# Reshaping a nanobody against a head-to-tail stopper

The target is the head-to-tail stopper from Micrococcales.

Target sequence: MSELDDFYVHTVTVETLTGTDGYGRELFAAPVILTPPDTGVFVEQKRRMVRDANGAEVISESTVYGRPEAADLFLPGSRVTYRGATSHVLTVALNDSGDLELPDHIQVALT

Starting nanobody, numbered sequentially along the chain: EVQLVESGGGVVQPGGSLRLSCAASGFTYNFLQMYWYRQAAGIERELIASINSLGITDYVDSVKGRFTISRDNSENTMYLQMNSLRAEDTGLYYCARIGGTRRGRNLILGNANLYWGQGTLVTVSS

Structure prediction before any mutation:
């Protein structure tokens, strides 16, 4: 039981970027609905600067918080729909709480 | 420190079956997305199957219905069951796993930096 479970009250639909075909076209997985109580997320509408896996600084318009097991649904370039609006994943970070007594979680930066 | 080791390759007749394994070690998280790729001689590696943290699978059309990807997170091992093998399935099969950059307490995931195994050879010939 995670201390963060009570905060994951939002629903999103995720279409994971799974790769490219032989011509460089992006391939997306079938939509997955993440919804409370078991798979829900929290969407924060707050502009922030984030650093992607290559170290580049990018501007994020919103952030999805969620359970660590959902991390690989939100690969960079994936599509996320929240309340009818679709954004793309800039970065996904797994937050390891370690000795800080906070549960592990993901932070997903969206365009 | 991280390792992916494939096994189970071999020589098989058309129509035959093989089961590949990929043992993973040294990763902080054992549930992250893993992949099977294959490479025929003179051709770039081709993604053929993937399995994500929820157990959702995806396949390229050429292997759908014949290959089944699975994983056992408690054994930190992924599998590829290959049935109804064809000559065009001949190649070097690689296990791959999504990689990331550690930044403090964050692991930042990215598709461009996969971890790779050494490959296991599958030969389908009569």
């Amino acid at each position: 039981m995670s201390e963060l479970d009570d905060f994951y009250v939002h629903t999103v639909t995720v279409e994971t970027l799974t790769g490219t075909d032989g011509y460089g076209r992006e391939l997306f997985a079938a939509p997955v609905i993440l919804t409370p109580p078991d798979t829900g997320v929290f969407v924060e509408q707050k502009r922030r600067m984030v650093r992607d896996a290559n170290g580049a600084e990018v501007i994020s318009e919103s952030t999805v918080y969620g359970r660590p097991e959902a991390a690989d649904l939100f690969l960079p370039g994936s599509r996320v729909t929240y309340r009818g609006a679709t954004s793309h994943v800039l970065t996904v970070a797994l937050n390891d709480s370690g000795d800080l007594e906070l549960p592990d979680h993901i932070q997903v930066a969206l365009t | 420190e991280v390792q992916l080791v494939e096994s189970g390759g071999g020589v098989v007749q058309p129509g035959g079956s093989l089961r590949l394994s990929c043992a993973a070690s040294g990763f902080t998280y054992n549930f992250l997305q893993m992949y099977w790729y294959r490479q025929a001689a003179g051709i770039e590696r081709e993604l053929i199957a993937s399995i994500n943290s929820l157990g959702i699978t995806d396949y390229v059309d050429s292997v759908k219905g014949r290959f089944t990807i699975s994983r056992d997170n408690s054994e930190n091992t992924m599998y590829l069951q290959m049935n109804s093998l064809r000559a065009e399935d001949t190649g070097l099969y690689y296990c791959a796993r999504i990689g990331g950059t550690r930044r403090g307490r964050n692991l930042i995931l990215g598709n461009a930096n996969l971890y790779w195994g050494q490959g296991t050879l599958v030969t389908v010939s009569s």

All structures and binding effects here are predicted by computer, not measured at the bench.

## CDR3 and the neighbouring loops

What do Asn52Lys, Arg103Asn and Ile108Asn do to the starting nanobody, our initial reference? Binder Asn52 grazes target Asp72 and Leu73, Arg103 hydrogen-bonds to target Asp52's backbone, and Ile108 rests on target Ala53 and Ala93.

Prediction: Binding is far weaker, so the reference stays. No reliable pose emerges, and the three effects cannot be separated.

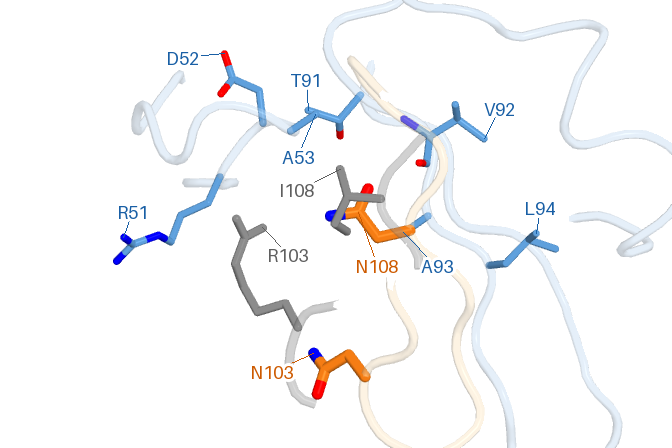
Ile108Asn and Arg103Asn overlaid on the reference pose near target Asp52 and Ala93, with old side chains gray, new ones orange and target residues blue. Throughout, dashed lines are the polar contacts of just the one model drawn; a bond that most other predictions lack is treated as absent in the text.

What about Arg103Lys alone, at that bond to target Asp52?

Prediction: The ranking hardly moves. Lys103 lacks the bond and sits near the similarly positive target Arg51, suggesting the bond contributes little.

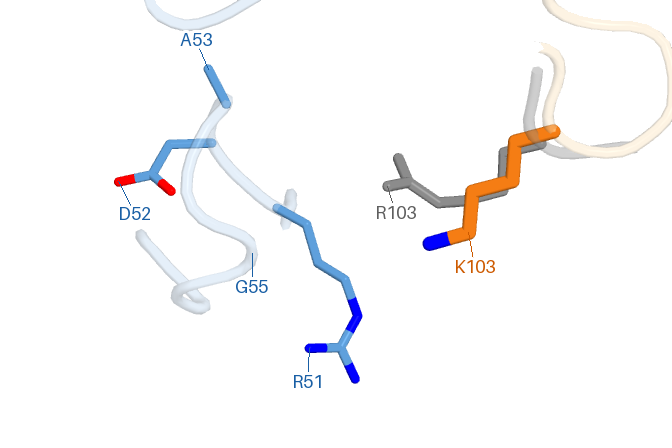
Arg103Lys beside target Arg51 and Asp52.

How does Leu32Lys fare in CDR1, where leucine brushes target Ala71, Asp72 and Leu94?

Prediction: It ranks worse. Lys32 only skims target Asp72, and binder Phe31 loses its contacts with target Pro68 and Glu69. Leucine may help position the loop.

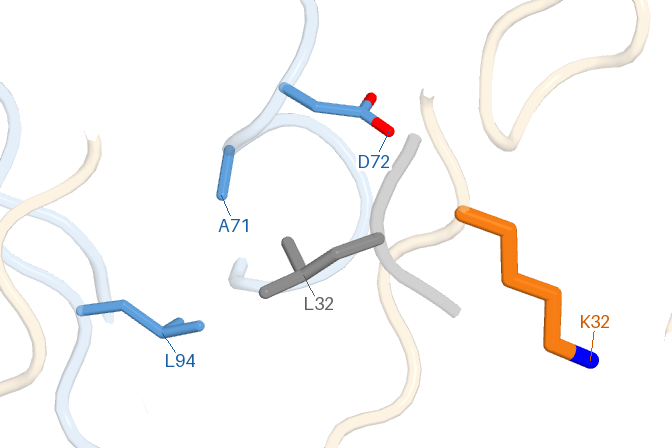
Leu32Lys near target Ala71, Asp72 and Leu94.

## Around target Asp72 and Leu73

What follows from Asn52Tyr with Asn111Pro? Binder Asn52 borders target Asp72 and Leu73, while Asn111 lies against target Leu75.

Prediction: A loss, with no dependable pose to explain it.

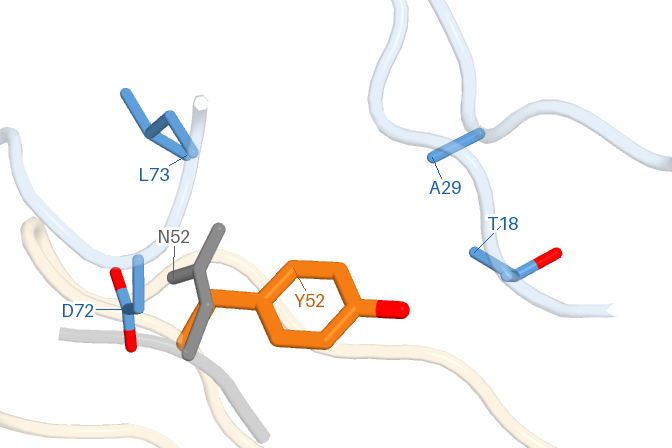
Asn52Tyr near target Thr18, Asp72 and Leu73.

And Asn52Asp by itself, at the same light contact?

Prediction: Binding is much weaker, and the pose is uncertain. The shape hardly changes, so repulsion between the new negative charge and target Asp72 is a likely cause.

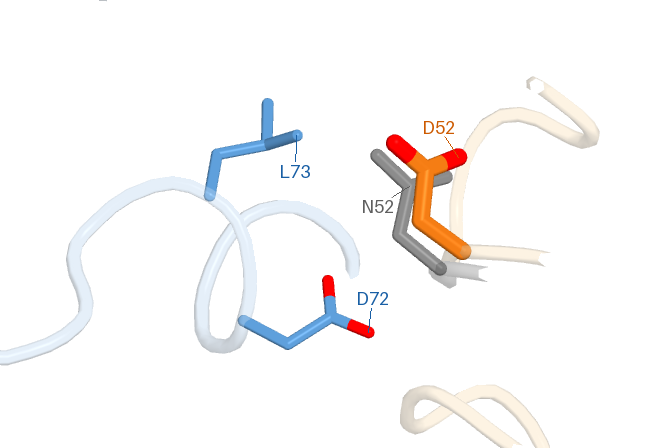
Asn52Asp beside target Asp72 and Leu73.

What does Gln33Asn do? The binder's glutamine nestles against target Asp72 and hydrogen-bonds to it through its own backbone.

Prediction: The mutant ranks worse. Both interactions survive, so the contacts leave this unexplained.

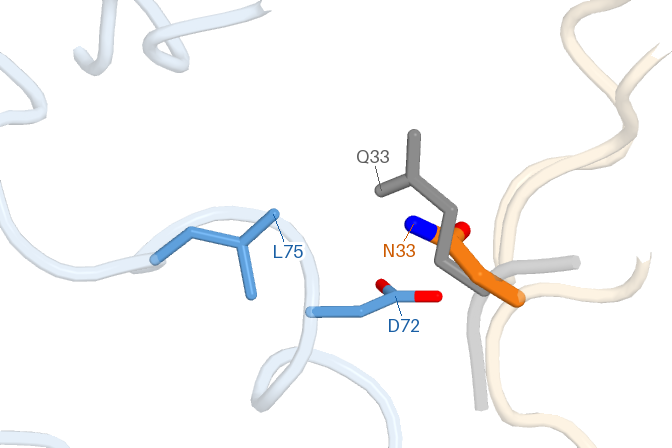
Gln33Asn near target Asp72 and Leu75.

## The Leu94 strand and its surroundings

How do Asn52Val, Arg103Pro and Leu107Ile combine? Binder Asn52 skirts target Asp72, Arg103 bonds to target Asp52, and Leu107 both packs and pairs backbones with target Leu94.

Prediction: A large loss, without a trustworthy pose. Proline may constrain CDR3, but any of the three could be responsible.

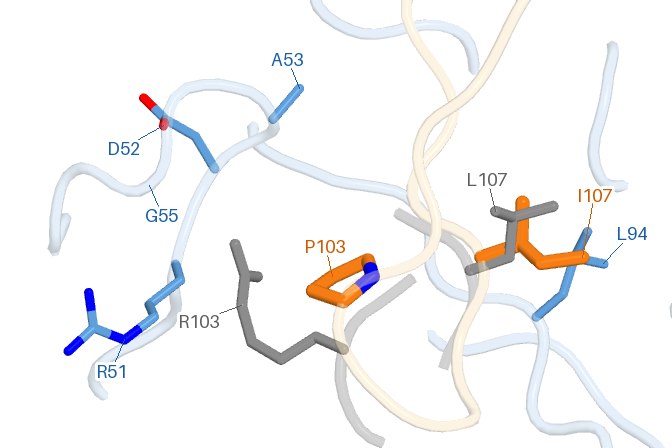
Leu107Ile and Arg103Pro with target Leu94 and Asp52.

What happens with Tyr29Leu, Ser53Lys and Arg105His? Binder Tyr29 touches target Leu94, and Ser53 hydrogen-bonds to target Glu69 and Asp72. Binder Arg105 bonds to the target backbone at Asp96 and Ser97 and leans on target Leu100.

Prediction: This ranks far worse. With all three loops altered and no clear pose, the cause stays open.

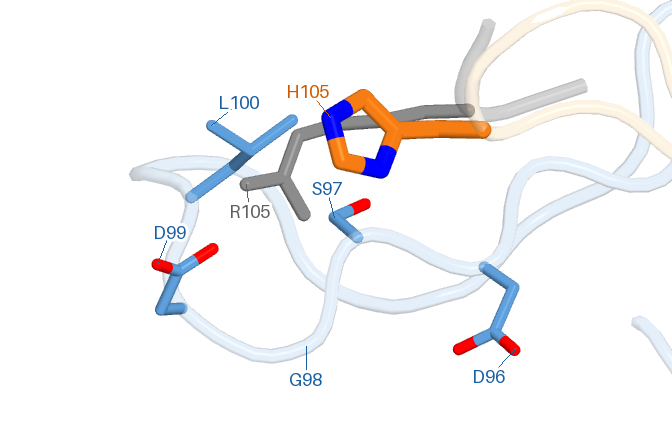
Arg105His near target Asp96, Ser97 and Leu100.

Does Asn111Val matter, where asparagine meets target Leu75?

Prediction: Binding is essentially unchanged. Valine is more hydrophobic but only grazes that leucine, probably burying too little surface to help.

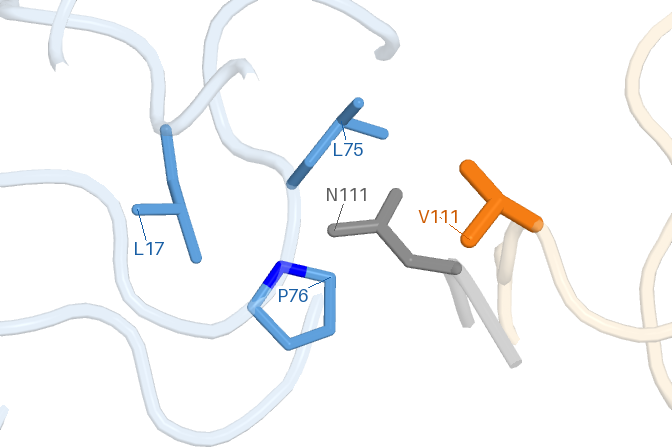
Asn111Val near target Leu17, Leu75 and Pro76.

What comes of Ile108Tyr, whose isoleucine sits against target Ala53 and Ala93?

Prediction: Binding is stronger, and this mutant becomes the reference. Tyr108 lies on target Thr91 and Ala93. Alternate residues of a strand face the same way, and a broad ring plausibly covers this pair better.

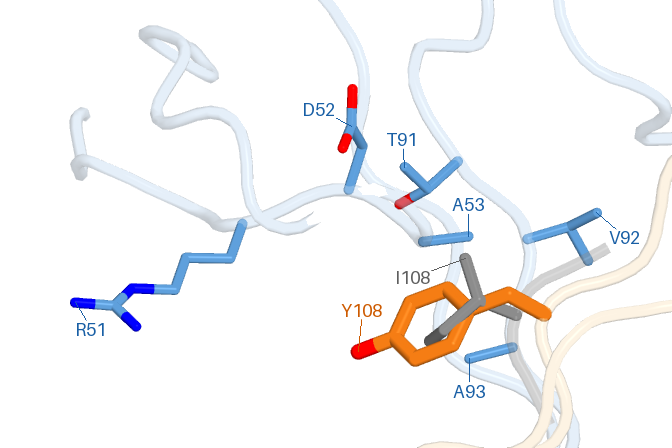
Ile108Tyr with target Ala53, Thr91 and Ala93.

## The Glu69 to Leu73 helix and nearby contacts

How does Asn52Tyr fare alongside Asn111Phe? Both asparagines make only glancing contacts, the first with target Asp72 and Leu73, the second with target Leu75.

Prediction: The pair ranks worse. Tyr52 packs against target Thr16 and Leu73, and Phe111 against target Leu75, while binder Tyr29 loses a hydrogen bond to target Asp104. These contacts give no clear explanation.

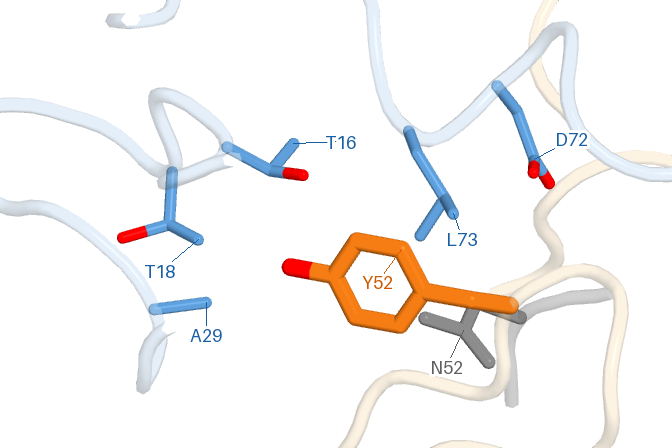
Asn52Tyr among target Thr16, Asp72 and Leu73.

What about Tyr29Val with Ser53Asn? Binder Tyr29 contacts target Leu94 and bonds to target Asp104, while Ser53 bonds to target Glu69 and Asp72.

Prediction: Binding weakens sharply, and no pose is convincing. Asparagine may fit the helix poorly, or valine may unsettle CDR1.

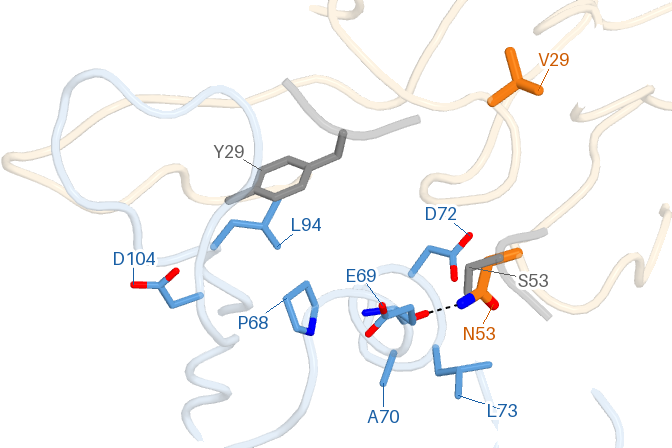
Ser53Asn and Tyr29Val near target Glu69, Asp72 and Leu94.

Where do Gln33Ala and Ser53Gly lead? Both original residues hydrogen-bond to target Asp72, and the serine also bonds to target Glu69's backbone.

Prediction: A gain, and both replacements join the reference. Serine's side-chain bonds vanish, but both backbone bonds to target Asp72 remain. Binder Leu54 now meets target Glu69 and Ala70, and binder Ile56 reaches target Val32. Together, the smaller residues may let CDR2 settle closer.

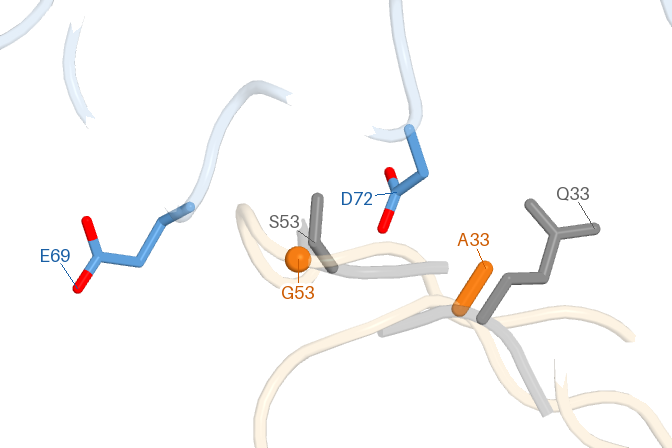
Ser53Gly and Gln33Ala beside target Glu69 and Asp72.

## Across helix and strand

What is the effect of Ala33Asp with Leu107Val? Binder Ala33 engages target Asp72 and Leu107 engages target Leu94, each through packing and backbone hydrogen bonding.

Prediction: The mutant ranks much worse and has no credible pose. Repulsion from target Asp72 is plausible, though the shorter valine may contribute.

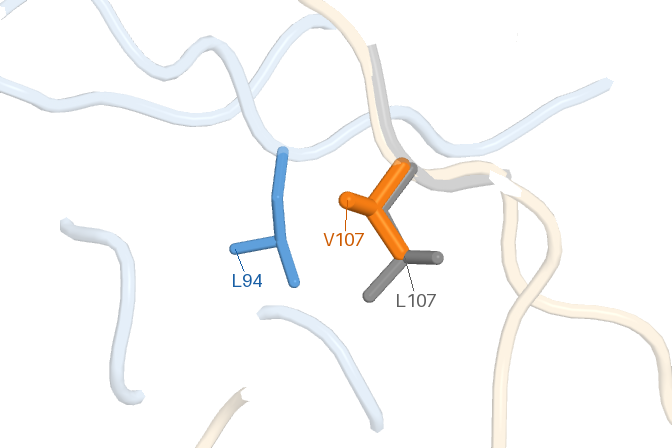
Leu107Val beside target Leu94.

How do Tyr29Pro, Asn52Tyr and Leu109Val fare together? Binder Tyr29 rests on target Leu94, and Asn52 brushes target Asp72 and Leu73. Binder Leu109 pairs backbones with target Val92 and packs among target Ala71, Asp72, Val92 and Leu94.

Prediction: They rank better, and all three enter the reference. Pro29 still touches target Leu94, while Val109 keeps the backbone pairing but sheds its packing. Tyr52 spans target Thr16, Asp72 and Leu73, and binder Leu47 and Asp58 gain contacts with target Thr18 and Ala29, respectively. The wider footprint may explain the gain, but Tyr52 also appears in two losing mutants and cannot take sole credit.

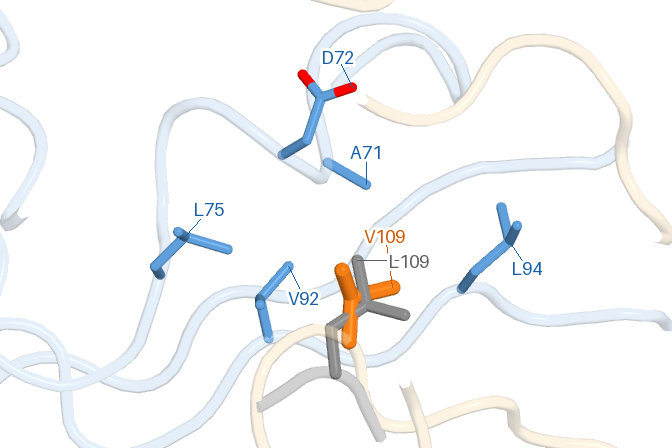
Leu109Val among target Ala71, Asp72, Val92 and Leu94.

What do Gly53Lys, Leu107Tyr and Asn111Trp bring? Binder Gly53 bonds to target Asp72, Leu107 pairs with target Leu94, and Asn111 now touches target Ala53.

Prediction: Roughly a tie, so the reference stands. The backbone bonds persist, Lys53 meets target Glu69, and Trp111 covers target Leu17, Thr18 and Leu75, bonding to Leu17's backbone. Binder Pro29 and Phe31 lose their packing, which may cancel those additions.

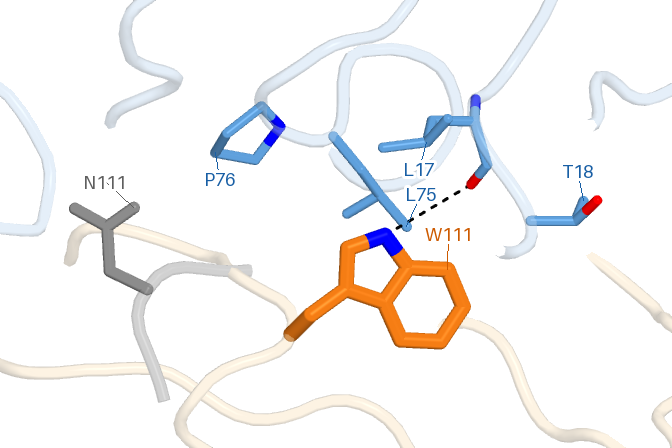
Asn111Trp near target Leu17, Thr18 and Leu75, with the old binder overlaid on the new pose.

How about Gly53His with Asp58Val? Binder Gly53 bonds to target Asp72, while Asp58 rests on target Ala29 and hydrogen-bonds to target Ala30's backbone.

Prediction: A large loss. His53 keeps its backbone bond and touches target Glu69, but binder Leu54 loses its backbone bond to that residue. Val58 only skims the target and has no polar side chain for bonding. Either replacement could be the cause.

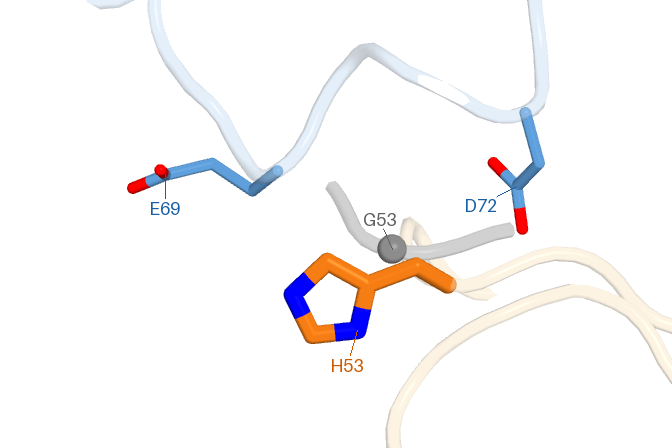
Gly53His beside target Glu69 and Asp72.

What results from Pro29Tyr, Ile98Pro and Leu107Ile? Binder Pro29 and Leu107 both lie against target Leu94, and Ile98 against target Leu75.

Prediction: Binding is weaker. Tyr29 keeps its contact, but Pro98 has no lasting one, and Ile107 retains only the backbone pairing. Reduced hydrophobic packing is the likely reason.

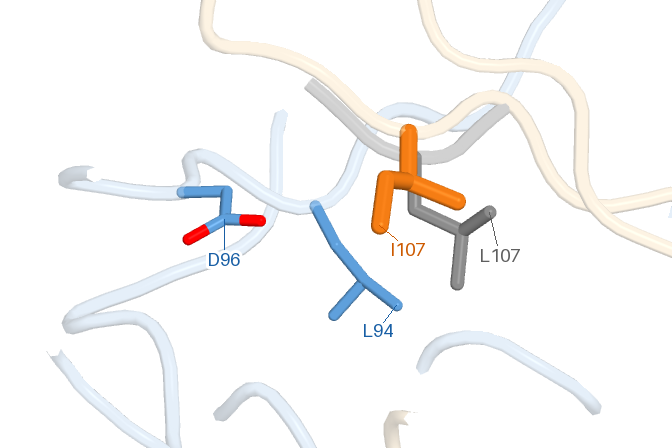
Leu107Ile near target Leu94 and Asp96.

## The whole interface

The best design carries Tyr29Pro, Gln33Ala, Asn52Tyr, Ser53Gly, Ile108Tyr and Leu109Val. It ranks far better than the start, and its interface is modelled with confidence.

Its sequence: EVQLVESGGGVVQPGGSLRLSCAASGFTPNFLAMYWYRQAAGIERELIASIYGLGITDYVDSVKGRFTISRDNSENTMYLQMNSLRAEDTGLYYCARIGGTRRGRNLYVGNANLYWGQGTLVTVSS

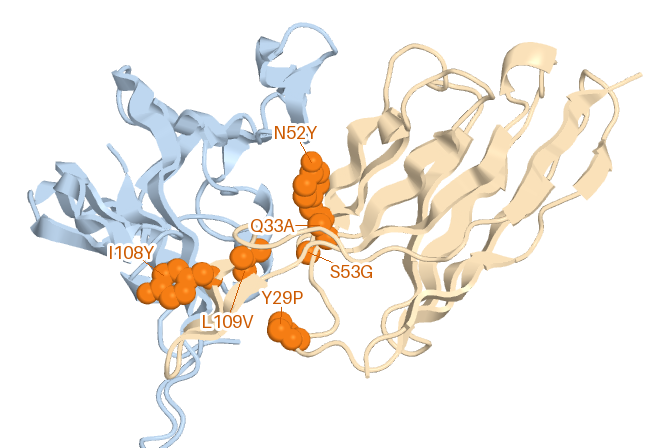
The final complex, with the target pale blue, the binder pale orange and side chains that differ from the start as orange spheres.

The predictions favor a binder anchored through its backbone. Binder positions 33 and 53 hydrogen-bond to target Asp72, while 105, 107 and 109 pair with target Asp96, Leu94 and Val92.

Along the strand, they favor tyrosine at binder position 108, the only replacement to give a predicted gain alone. Leucine suits 107, where the beta-branched isoleucine and valine appear only in losing combinations. At the helix, they favor binder Ala33 with Gly53, and Tyr52 in the company of Pro29 and Val109. Binder Phe31, Leu32, Leu54 and Ile98 appear to supply hydrophobic support, with Asp58 adding a polar contact. Positions 103 and 111 tolerate some change.

The clearest things to avoid are aspartate at binder position 52, probably also at 33, and lysine at 32. Extra bulk at 111 adds contacts but brings no predicted gain in the combinations tried.